Designing a nanobody against ribosomal protein uL24

The site on this target poses a problem of mixed chemistry. Acidic and basic side chains sit alongside exposed leucines, on a surface built from strands and their neighboring loops, so a binder must cover nonpolar patches while accommodating charges of both signs. The target is uL24, a protein of the large ribosomal subunit, from Pseudomonadota, and the binder is a 114-residue nanobody. All structures and outcomes described here are computational predictions of the interface, and none has been measured.

Target sequence: MKRIKSGDEVIVIAGKSKGHIGKVLRVIDDAVVVEGGNLIKKHIKPNPQKPENKGGIIAREAPLHVSNVAHYNPVTKKADKVGFKYLESNGVSKKVRYYKSNNEIIDRI

Starting nanobody: DVQLQESGGGLVQAGGSLRLSCAASGSVSSMKSMGWWRQAPGKEREFVARIESGGSIDLADSVKGRFTISIDSAENTLALQMNRLKPEDTAVYYCFAYRYFSYWGQGTQVTVSS

The two are predicted to dock like this:
Amino acid sequence: MKRIKSGDEVIVIAGKSKGHIGKVLRVIDDAVVVEGGNLIKKHIKPNPQKPENKGGIIAREAPLHVSNVAHYNPVTKKADKVGFKYLESNGVSKKVRYYKSNNEIIDRI
Amino acid sequence: DVQLQESGGGLVQAGGSLRLSCAASGSVSSMKSMGWWRQAPGKEREFVARIESGGSIDLADSVKGRFTISIDSAENTLALQMNRLKPEDTAVYYCFAYRYFSYWGQGTQVTVSS
């Protein structure tokens, strides 16, 4: 079970985007793409086969190394570490993530 | 690619209201999520509101009870109704949408005078 998944709320703890809080859009190996974080300008060239695509300069999130982000605990409003534990429901044991600082469960249904 | 264009910004007195609109060149119903971020001078871009394809809505704590996010599928637009505006709400407001890639608008200025 990975510590950081798509949909998690994270805070950037190092680099140019330090302090940015946002939702993980996707995870790519040892990097994450965070909504609104590490925005760079990217040139998009016109595509003659798609006339509606005129090109230009757009903003896009560049990947951040996982070591530069931490989980953001919305209750404590601080960076947090996560732990793993098992919850039992209807006789089935499920492994879930929780915030270590206040033991709140991270994983949704 | 989806192009997003914000409108509805302007100057308003504290306590007033504004409605921002975001027109999309692609179908808004095909997005996993859409929303609004804002950036005040000298600050990082911060989350304001998000609506997901399942209808789930997230609002920043600072705007709960004052802002409402909605999608108008017939007009193919995303809206942000901003009530009881405060000087702290002064920022450039950016529309975003996400499916496989993120898409951002150019921003619209909202200025709240005291």
């Amino acid at each position: 079970m990975k510590r950081i998944k798509s949909g998690d709320e994270v805070i950037v703890i190092a680099g140019k985007s330090k302090g940015h809080i946002g939702k993980v859009l996707r995870v790519i190996d040892d990097a994450v793409v965070v909504e609104g974080g590490n925005l760079i300008k990217k040139h998009i060239k016109p595509n003659p086969q798609k006339p509606e695509n005129k090109g230009g300069i757009i903003a896009r999130e560049a990947p951040l190394h996982v070591s530069n982000v931490a989980h953001y605990n919305p209750v404590t409003k601080k960076a947090d570490k996560v732990g793993f534990k098992y919850l039992e429901s209807n006789g089935v044991s499920k492994k879930v993530r929780y915030y270590k600082s206040n033991n709140e469960i991270i994983d949704r249904i | 690619d989806v192009q997003l264009q914000e409108s509805g910004g302007g100057l308003v007195q504290a306590g007033g209201s504004l409605r921002l609109s975001c027109a999309a060149s692609g179908s808004v119903s095909s997005m996993k999520s859409m929303g609004w971020w804002r950036q005040a001078p000298g600050k990082e871009r911060e989350f304001v509101a998000r609506i997901e394809s399942g209808g789930s809505i997230d609002l920043a704590d600072s705007v709960k009870g004052r802002f409402t996010i909605s999608i108008d599928s017939a007009e193919n637009t995303l809206a942000l109704q901003m009530n009881r505006l405060k000087p702290e709400d002064t920022a450039v407001y950016y529309c975003f949408a996400y499916r496989y890639f993120s898409y951002w608008g150019q921003g619209t200025q909202v200025t709240v005078s005291s």

Residues are numbered sequentially along each chain, with no antibody numbering scheme. In the starting model, the nanobody's CDR2 meets the target's Lys23 and Glu35, and its CDR3 meets Leu25, Arg26, Glu35 and Glu61. The framework takes part too, with binder Trp37, Arg45 and Trp104 lying against the target and Asp61 pairing with target Lys77. Each variant is made from, and compared with, the parent sequence, meaning the best design up to that point.

1. With Tyr98→Trp and Ser102→Ile, both in CDR3, predicted binding falls far behind that of the starting sequence. In the parent, Tyr98 rests on target Leu25 and hydrogen-bonds to its backbone, while Ser102 hydrogen-bonds to target Glu61. The substitutions remove both hydroxyls and add bulk, and the variant cannot be placed reliably on the target. Either change, or both, could be responsible.

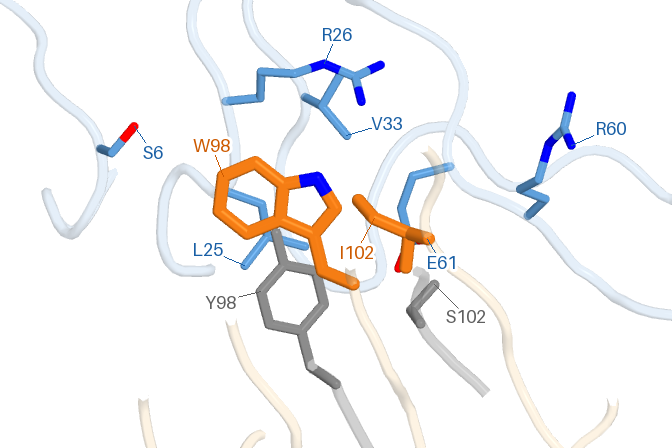
Tyr98→Trp and Ser102→Ile near target Leu25, Arg26 and Glu61, with old side chains in gray, new ones in orange and target residues in blue. Each close-up shows one of several predicted models, with close polar atoms joined by dashes; the text goes by what most predictions agree on, which may be fewer bonds.

2. Phe96→Gly, in CDR3, makes for a much worse binder in the model. The phenylalanine ring lies against target Glu35, and without it no dependable binding arrangement emerges. Glycine removes that packing surface and loosens the backbone at the base of the loop, either of which could explain the loss.

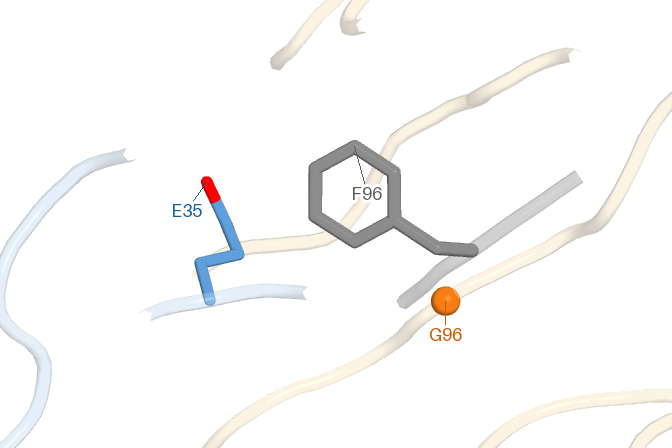
Phe96→Gly beside target Glu35.

3. Following Lys32→Asn and Ser33→Arg in CDR1, the nanobody is expected to bind more tightly. Neither original residue has a stable contact with the target, nor does Asn32. Arg33 forms a salt bridge with target Glu35, joining the one already made by binder Arg50, while binder Glu52 loses its salt bridge to target Lys23. The new ion pair is a plausible source of the gain, though this variant cannot separate the two substitutions. Both are carried forward into the parent sequence.

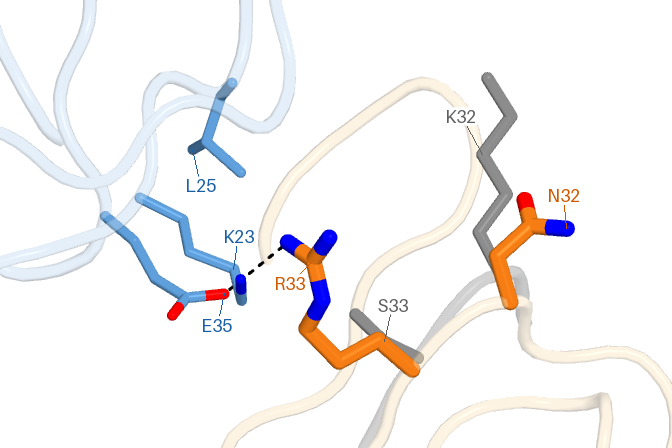
Lys32→Asn and Ser33→Arg with target Lys23, Leu25 and Glu35.

4. For the reversion Arg33→Ser, predicted affinity is diminished relative to the parent. Serine makes no lasting target contact, so the bridge from this position to Glu35 disappears, and the one between binder Glu52 and target Lys23 returns. Because Asn32 stays in place, this isolates a benefit from Arg33, whose ion pair seems worth more than the one it displaces. The parent keeps its arginine.

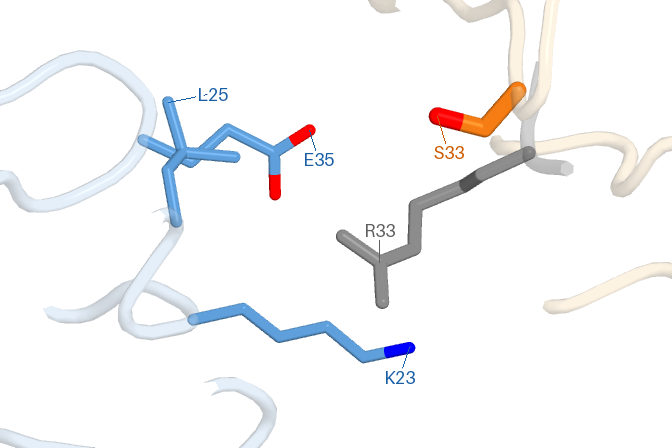
Arg33→Ser with target Lys23, Leu25 and Glu35.

5. According to the model, Arg33→Met probably lowers affinity by a wide margin. Methionine is long and flexible but uncharged, and it only grazes target Leu25 and Glu35 where arginine makes a salt bridge. Reach alone appears insufficient here. The contacts do not explain why the drop is larger than with serine.

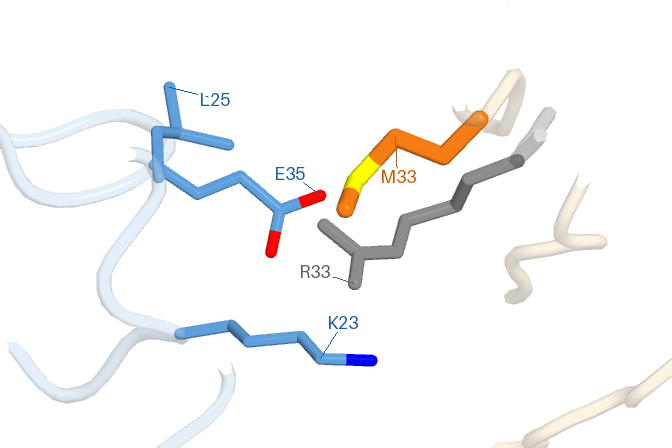
Arg33→Met with target Lys23, Leu25 and Glu35.

6. With Arg50→Glu applied in CDR2, predicted binding is sharply reduced. Arg50 has a mixed environment: it bridges to target Glu35 but also lies against target Lys23, close to a like charge. Glutamate could in principle pair with the lysine, yet the variant finds no convincing position on the target. A likely reason is that it gives up the bridge and brings a negative charge toward Glu35.

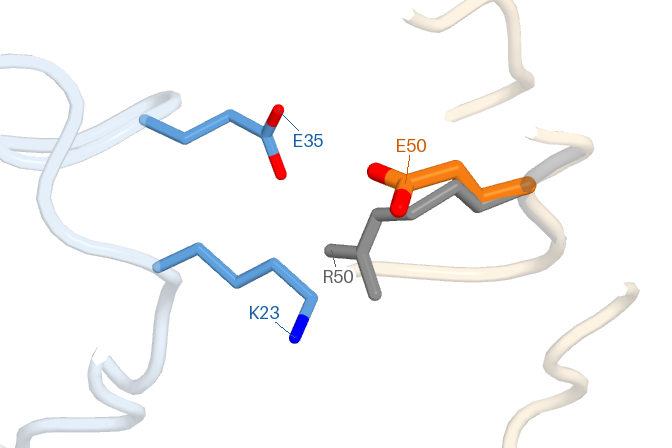
Arg50→Glu laid onto the parent's pose, with target Lys23 and Glu35.

7. Modelled binding by the Tyr98→Ala variant trails far behind the parent. By now Tyr98 no longer shows its backbone hydrogen bond, and its contact is packing against target Leu25. Alanine leaves only a methyl group, and the complex becomes uncertain, which suggests that the leucine needs a substantial side chain to cover it.

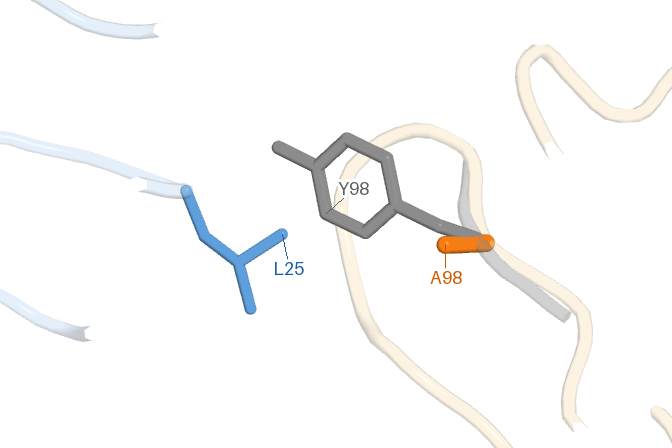
Tyr98→Ala laid onto the parent's pose, with target Leu25.

8. Together, Tyr98→Val and Ser102→Gly make for a far weaker predicted binder. The parent's contacts with target Leu25 and Glu61 give way to a model with no trustworthy placement. Valine is nonpolar but may be too short to reach Leu25, and glycine has no hydroxyl to offer Glu61. Their separate costs cannot be told apart.

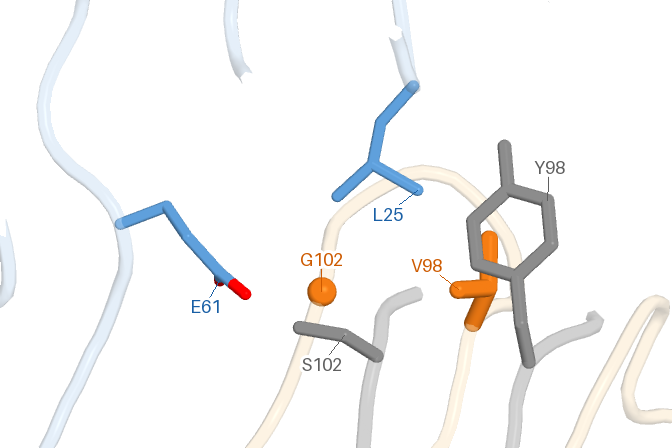
Tyr98→Val and Ser102→Gly with target Leu25 and Glu61.

9. After Phe96→Trp, the nanobody is predicted to bind less tightly. Tryptophan lies against target Glu35 just as phenylalanine does, and binder Ser102 even gains a backbone hydrogen bond to target Arg60. The contacts therefore do not account for the decline. An aromatic ring preserves a defined complex, but the larger one may fit the space less well.

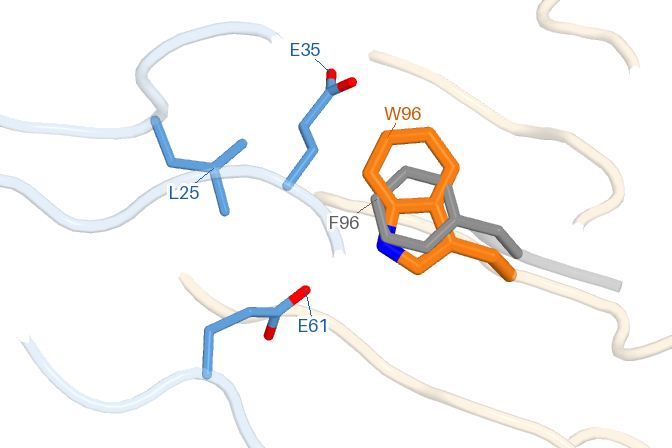
Phe96→Trp with target Leu25, Glu35 and Glu61.

10. For Phe96→Arg, computed affinity drops steeply. Arginine might seem a natural replacement for a ring that touches target Glu35, but the model yields no reliable complex. Binder Arg33 and Arg50 already pair with that glutamate, so a third positive charge may crowd them while sacrificing the flat, nonpolar surface of the ring.

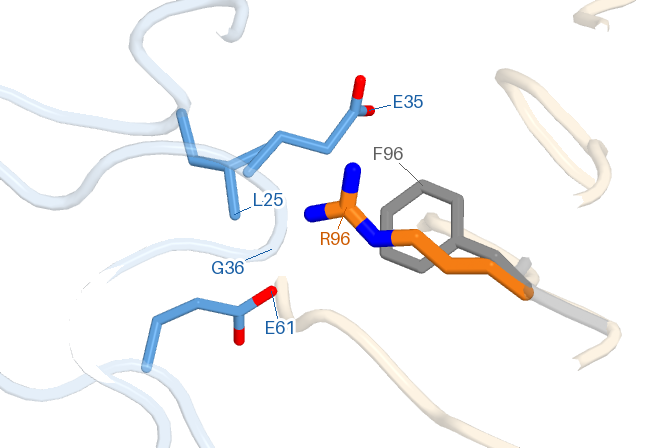
Phe96→Arg laid onto the parent's pose, with target Leu25, Glu35, Gly36 and Glu61.

11. The model indicates that Arg50→Asn greatly lowers affinity. The short, neutral asparagine makes no persistent target contact, losing both the salt bridge to Glu35 and the packing against Lys23. Since this fails without introducing a negative charge, repulsion alone cannot explain the results at position 50. The arginine's contacts appear to outweigh the cost of sitting near a lysine.

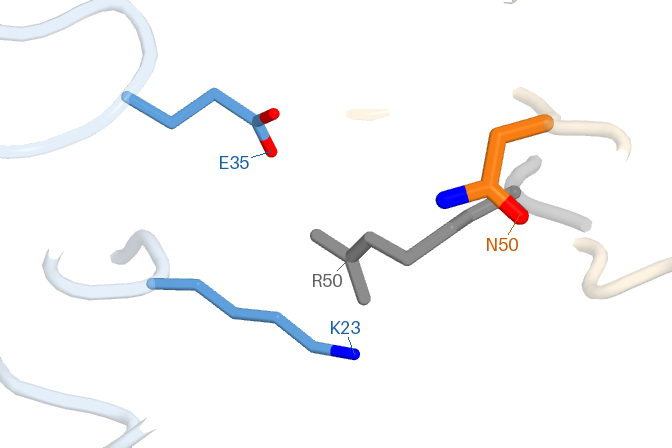
Arg50→Asn with target Lys23 and Glu35.

12. With Tyr98→Lys, binding is expected to be much reduced. Tyrosine's packing on target Leu25 is replaced by an unresolved interface. Lysine has length, but its slender chain and charged tip are probably a poor match for a leucine on an already basic protein.

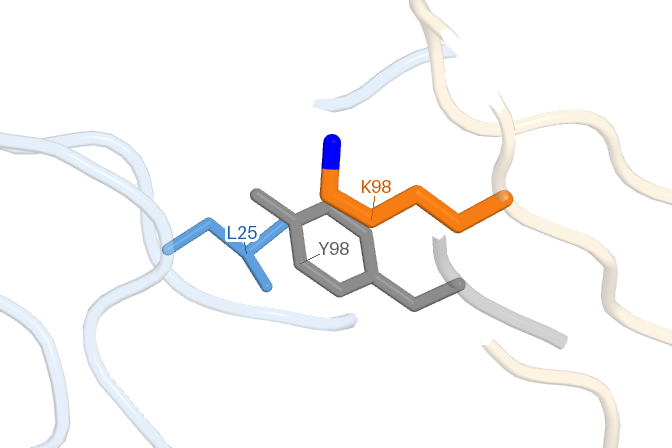
Tyr98→Lys beside target Leu25.

13. Predicted binding by the Tyr98→Leu variant surpasses that of the parent. Both side chains pack against target Leu25, so the gain comes with no new partner. It may reflect a closer fit between two branched aliphatic groups, with leucine reaching farther than alanine or valine and carrying neither a charge nor a broad ring. Leu98 joins Asn32 and Arg33 in the parent sequence.

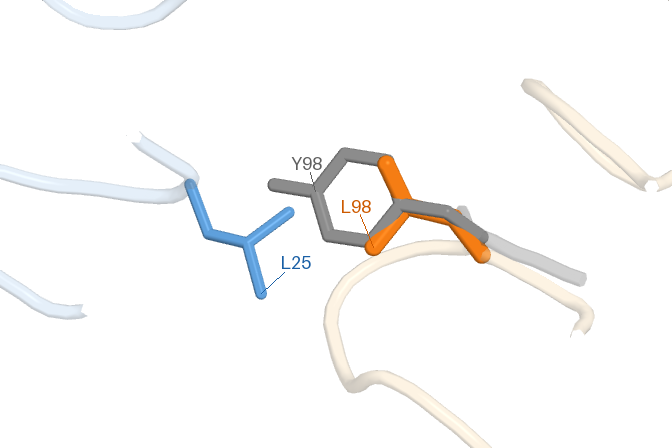
Tyr98→Leu beside target Leu25.

14. Phe96→Ala with Ser102→Asp gives a much poorer binder by prediction. The parent's ring against target Glu35 and hydroxyl at target Glu61 are both removed, and no credible docking remains. Alanine strips away packing surface, as glycine does at this position, while aspartate would put one carboxylate near another. Both are plausible penalties, and neither is isolated here.

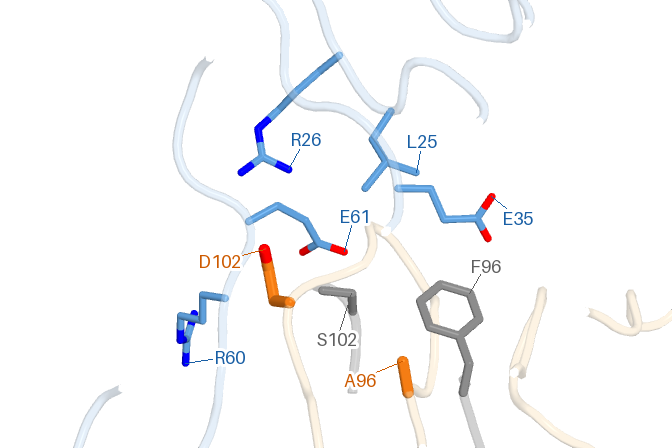
Phe96→Ala and Ser102→Asp with target Leu25, Arg26, Glu35, Arg60 and Glu61.

15. Following Arg33→Trp in CDR1 and Tyr103→Val in CDR3, the nanobody should bind far less tightly, by the model's estimate. Trp33 trades the salt bridge for a hydrogen bond to target Glu35 and packs against Lys23, Leu25 and Glu35. Position 103 has no consistent target contact before or after. Elsewhere, binder Trp37 gains a hydrogen bond to Glu35, Glu52 regains its bridge to Lys23, and Phe96 reaches Leu25. However, framework Glu44 loses its packing on target Ser17 and His20, and framework Arg45 loses its backbone hydrogen bond to His20. The added contacts apparently fail to make up for the lost ion pair and framework contacts, although an indirect effect of Val103 cannot be excluded.

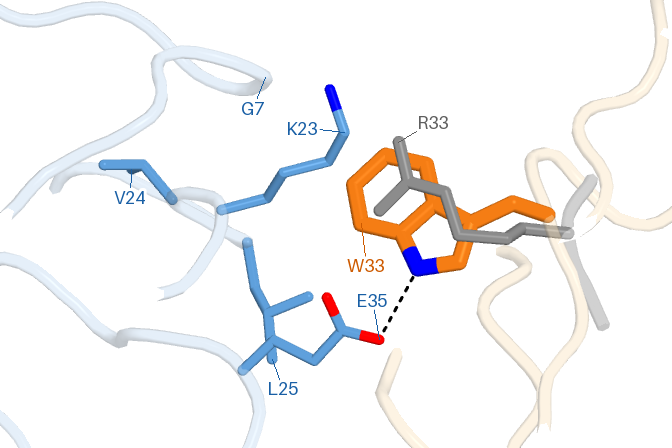
Arg33→Trp with target Lys23, Val24, Leu25 and Glu35.

16. For Leu98→Phe, predicted affinity is lower than the parent's. Phenylalanine still packs against target Leu25, but binder Glu44 loses contact with target His20, hinting at a shift in how the nanobody sits. Both phenylalanine and tyrosine fall short of leucine, so its advantage probably lies in shape or size and goes beyond simply lacking a hydroxyl.

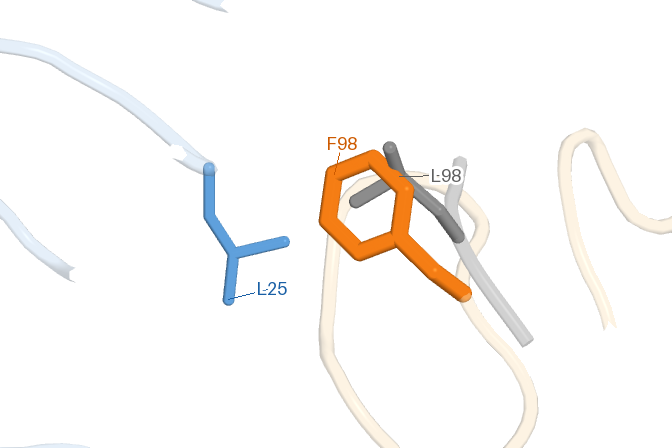
Leu98→Phe beside target Leu25.

17. In the model, Arg33→Gln with Leu98→Phe probably cuts affinity severely. The parent's bridge to target Glu35 and packing on target Leu25 give way to an ill-defined complex. Phe98 alone has a milder effect and keeps its contact, so the further loss points to Gln33. Glutamine can donate hydrogen bonds but lacks the charge that Glu35 seems to favor.

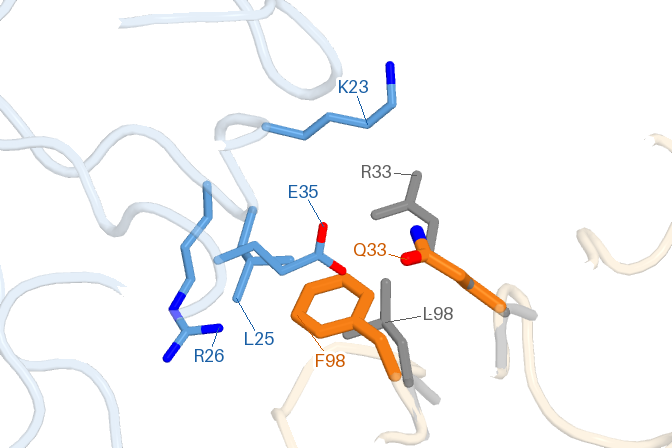
Arg33→Gln and Leu98→Phe laid onto the parent's pose, with target Lys23, Leu25, Arg26 and Glu35.

18. With Leu98→Pro, predicted binding is greatly weakened. Leucine's contact with target Leu25 is gone, and the variant has no well-supported position on the target. Proline is nonpolar, but it has little reach and restricts the backbone, which may distort CDR3.

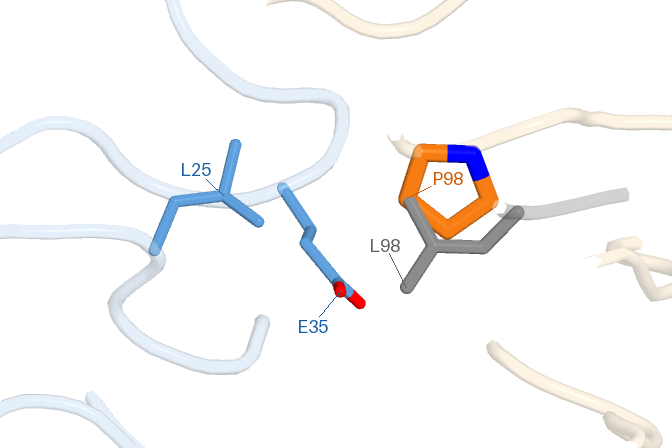
Leu98→Pro with target Leu25 and Glu35.

The best design overall is variant 13, which carries Lys32→Asn, Ser33→Arg and Tyr98→Leu. It is predicted to bind far better than the starting nanobody, though confidence in its modelled interface is only moderate.

Final nanobody: DVQLQESGGGLVQAGGSLRLSCAASGSVSSMNRMGWWRQAPGKEREFVARIESGGSIDLADSVKGRFTISIDSAENTLALQMNRLKPEDTAVYYCFALRYFSYWGQGTQVTVSS

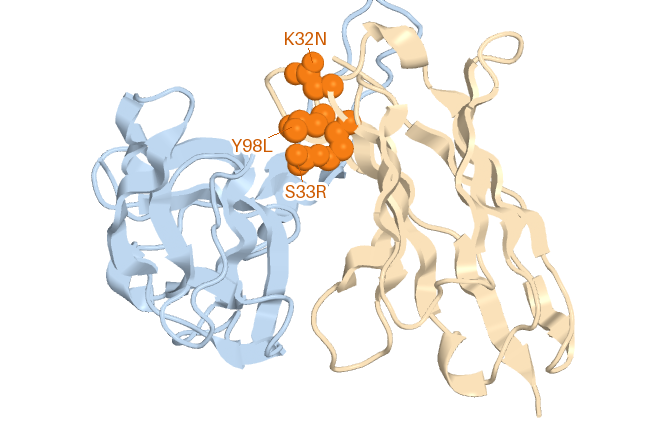
The whole final complex, with the target in pale blue, the binder in pale orange and side chains that differ from the start as orange spheres.

The predictions favor a binder organized around target Glu35 and Leu25. Glu35 is best served by arginines at binder positions 33 and 50, with phenylalanine at 96 packed against it. Leu25 is best matched by a medium-sized aliphatic side chain, leucine, at 98. Around this core, binder Ser102 and Trp104 hydrogen-bond to target Glu61, Trp37 and Glu44 lie against His20, Arg45 contacts His20 and Leu39, Asp61 pairs with Lys77, and Gln106 hydrogen-bonds to the backbone of Ile57. These supporting positions are not tested individually, and neither is Asn32. Serine is the cautious choice at 102, since every variant replacing it does badly, though always alongside another substitution.

The predictions argue against neutral residues at 33, neutral or acidic ones at 50, and small, charged or larger ones at 96. At 98 they disfavor short side chains, lysine and proline strongly, and tyrosine and phenylalanine more mildly. Extra contacts elsewhere do not appear to compensate for disturbing the charge pairing and close packing at Glu35 and Leu25.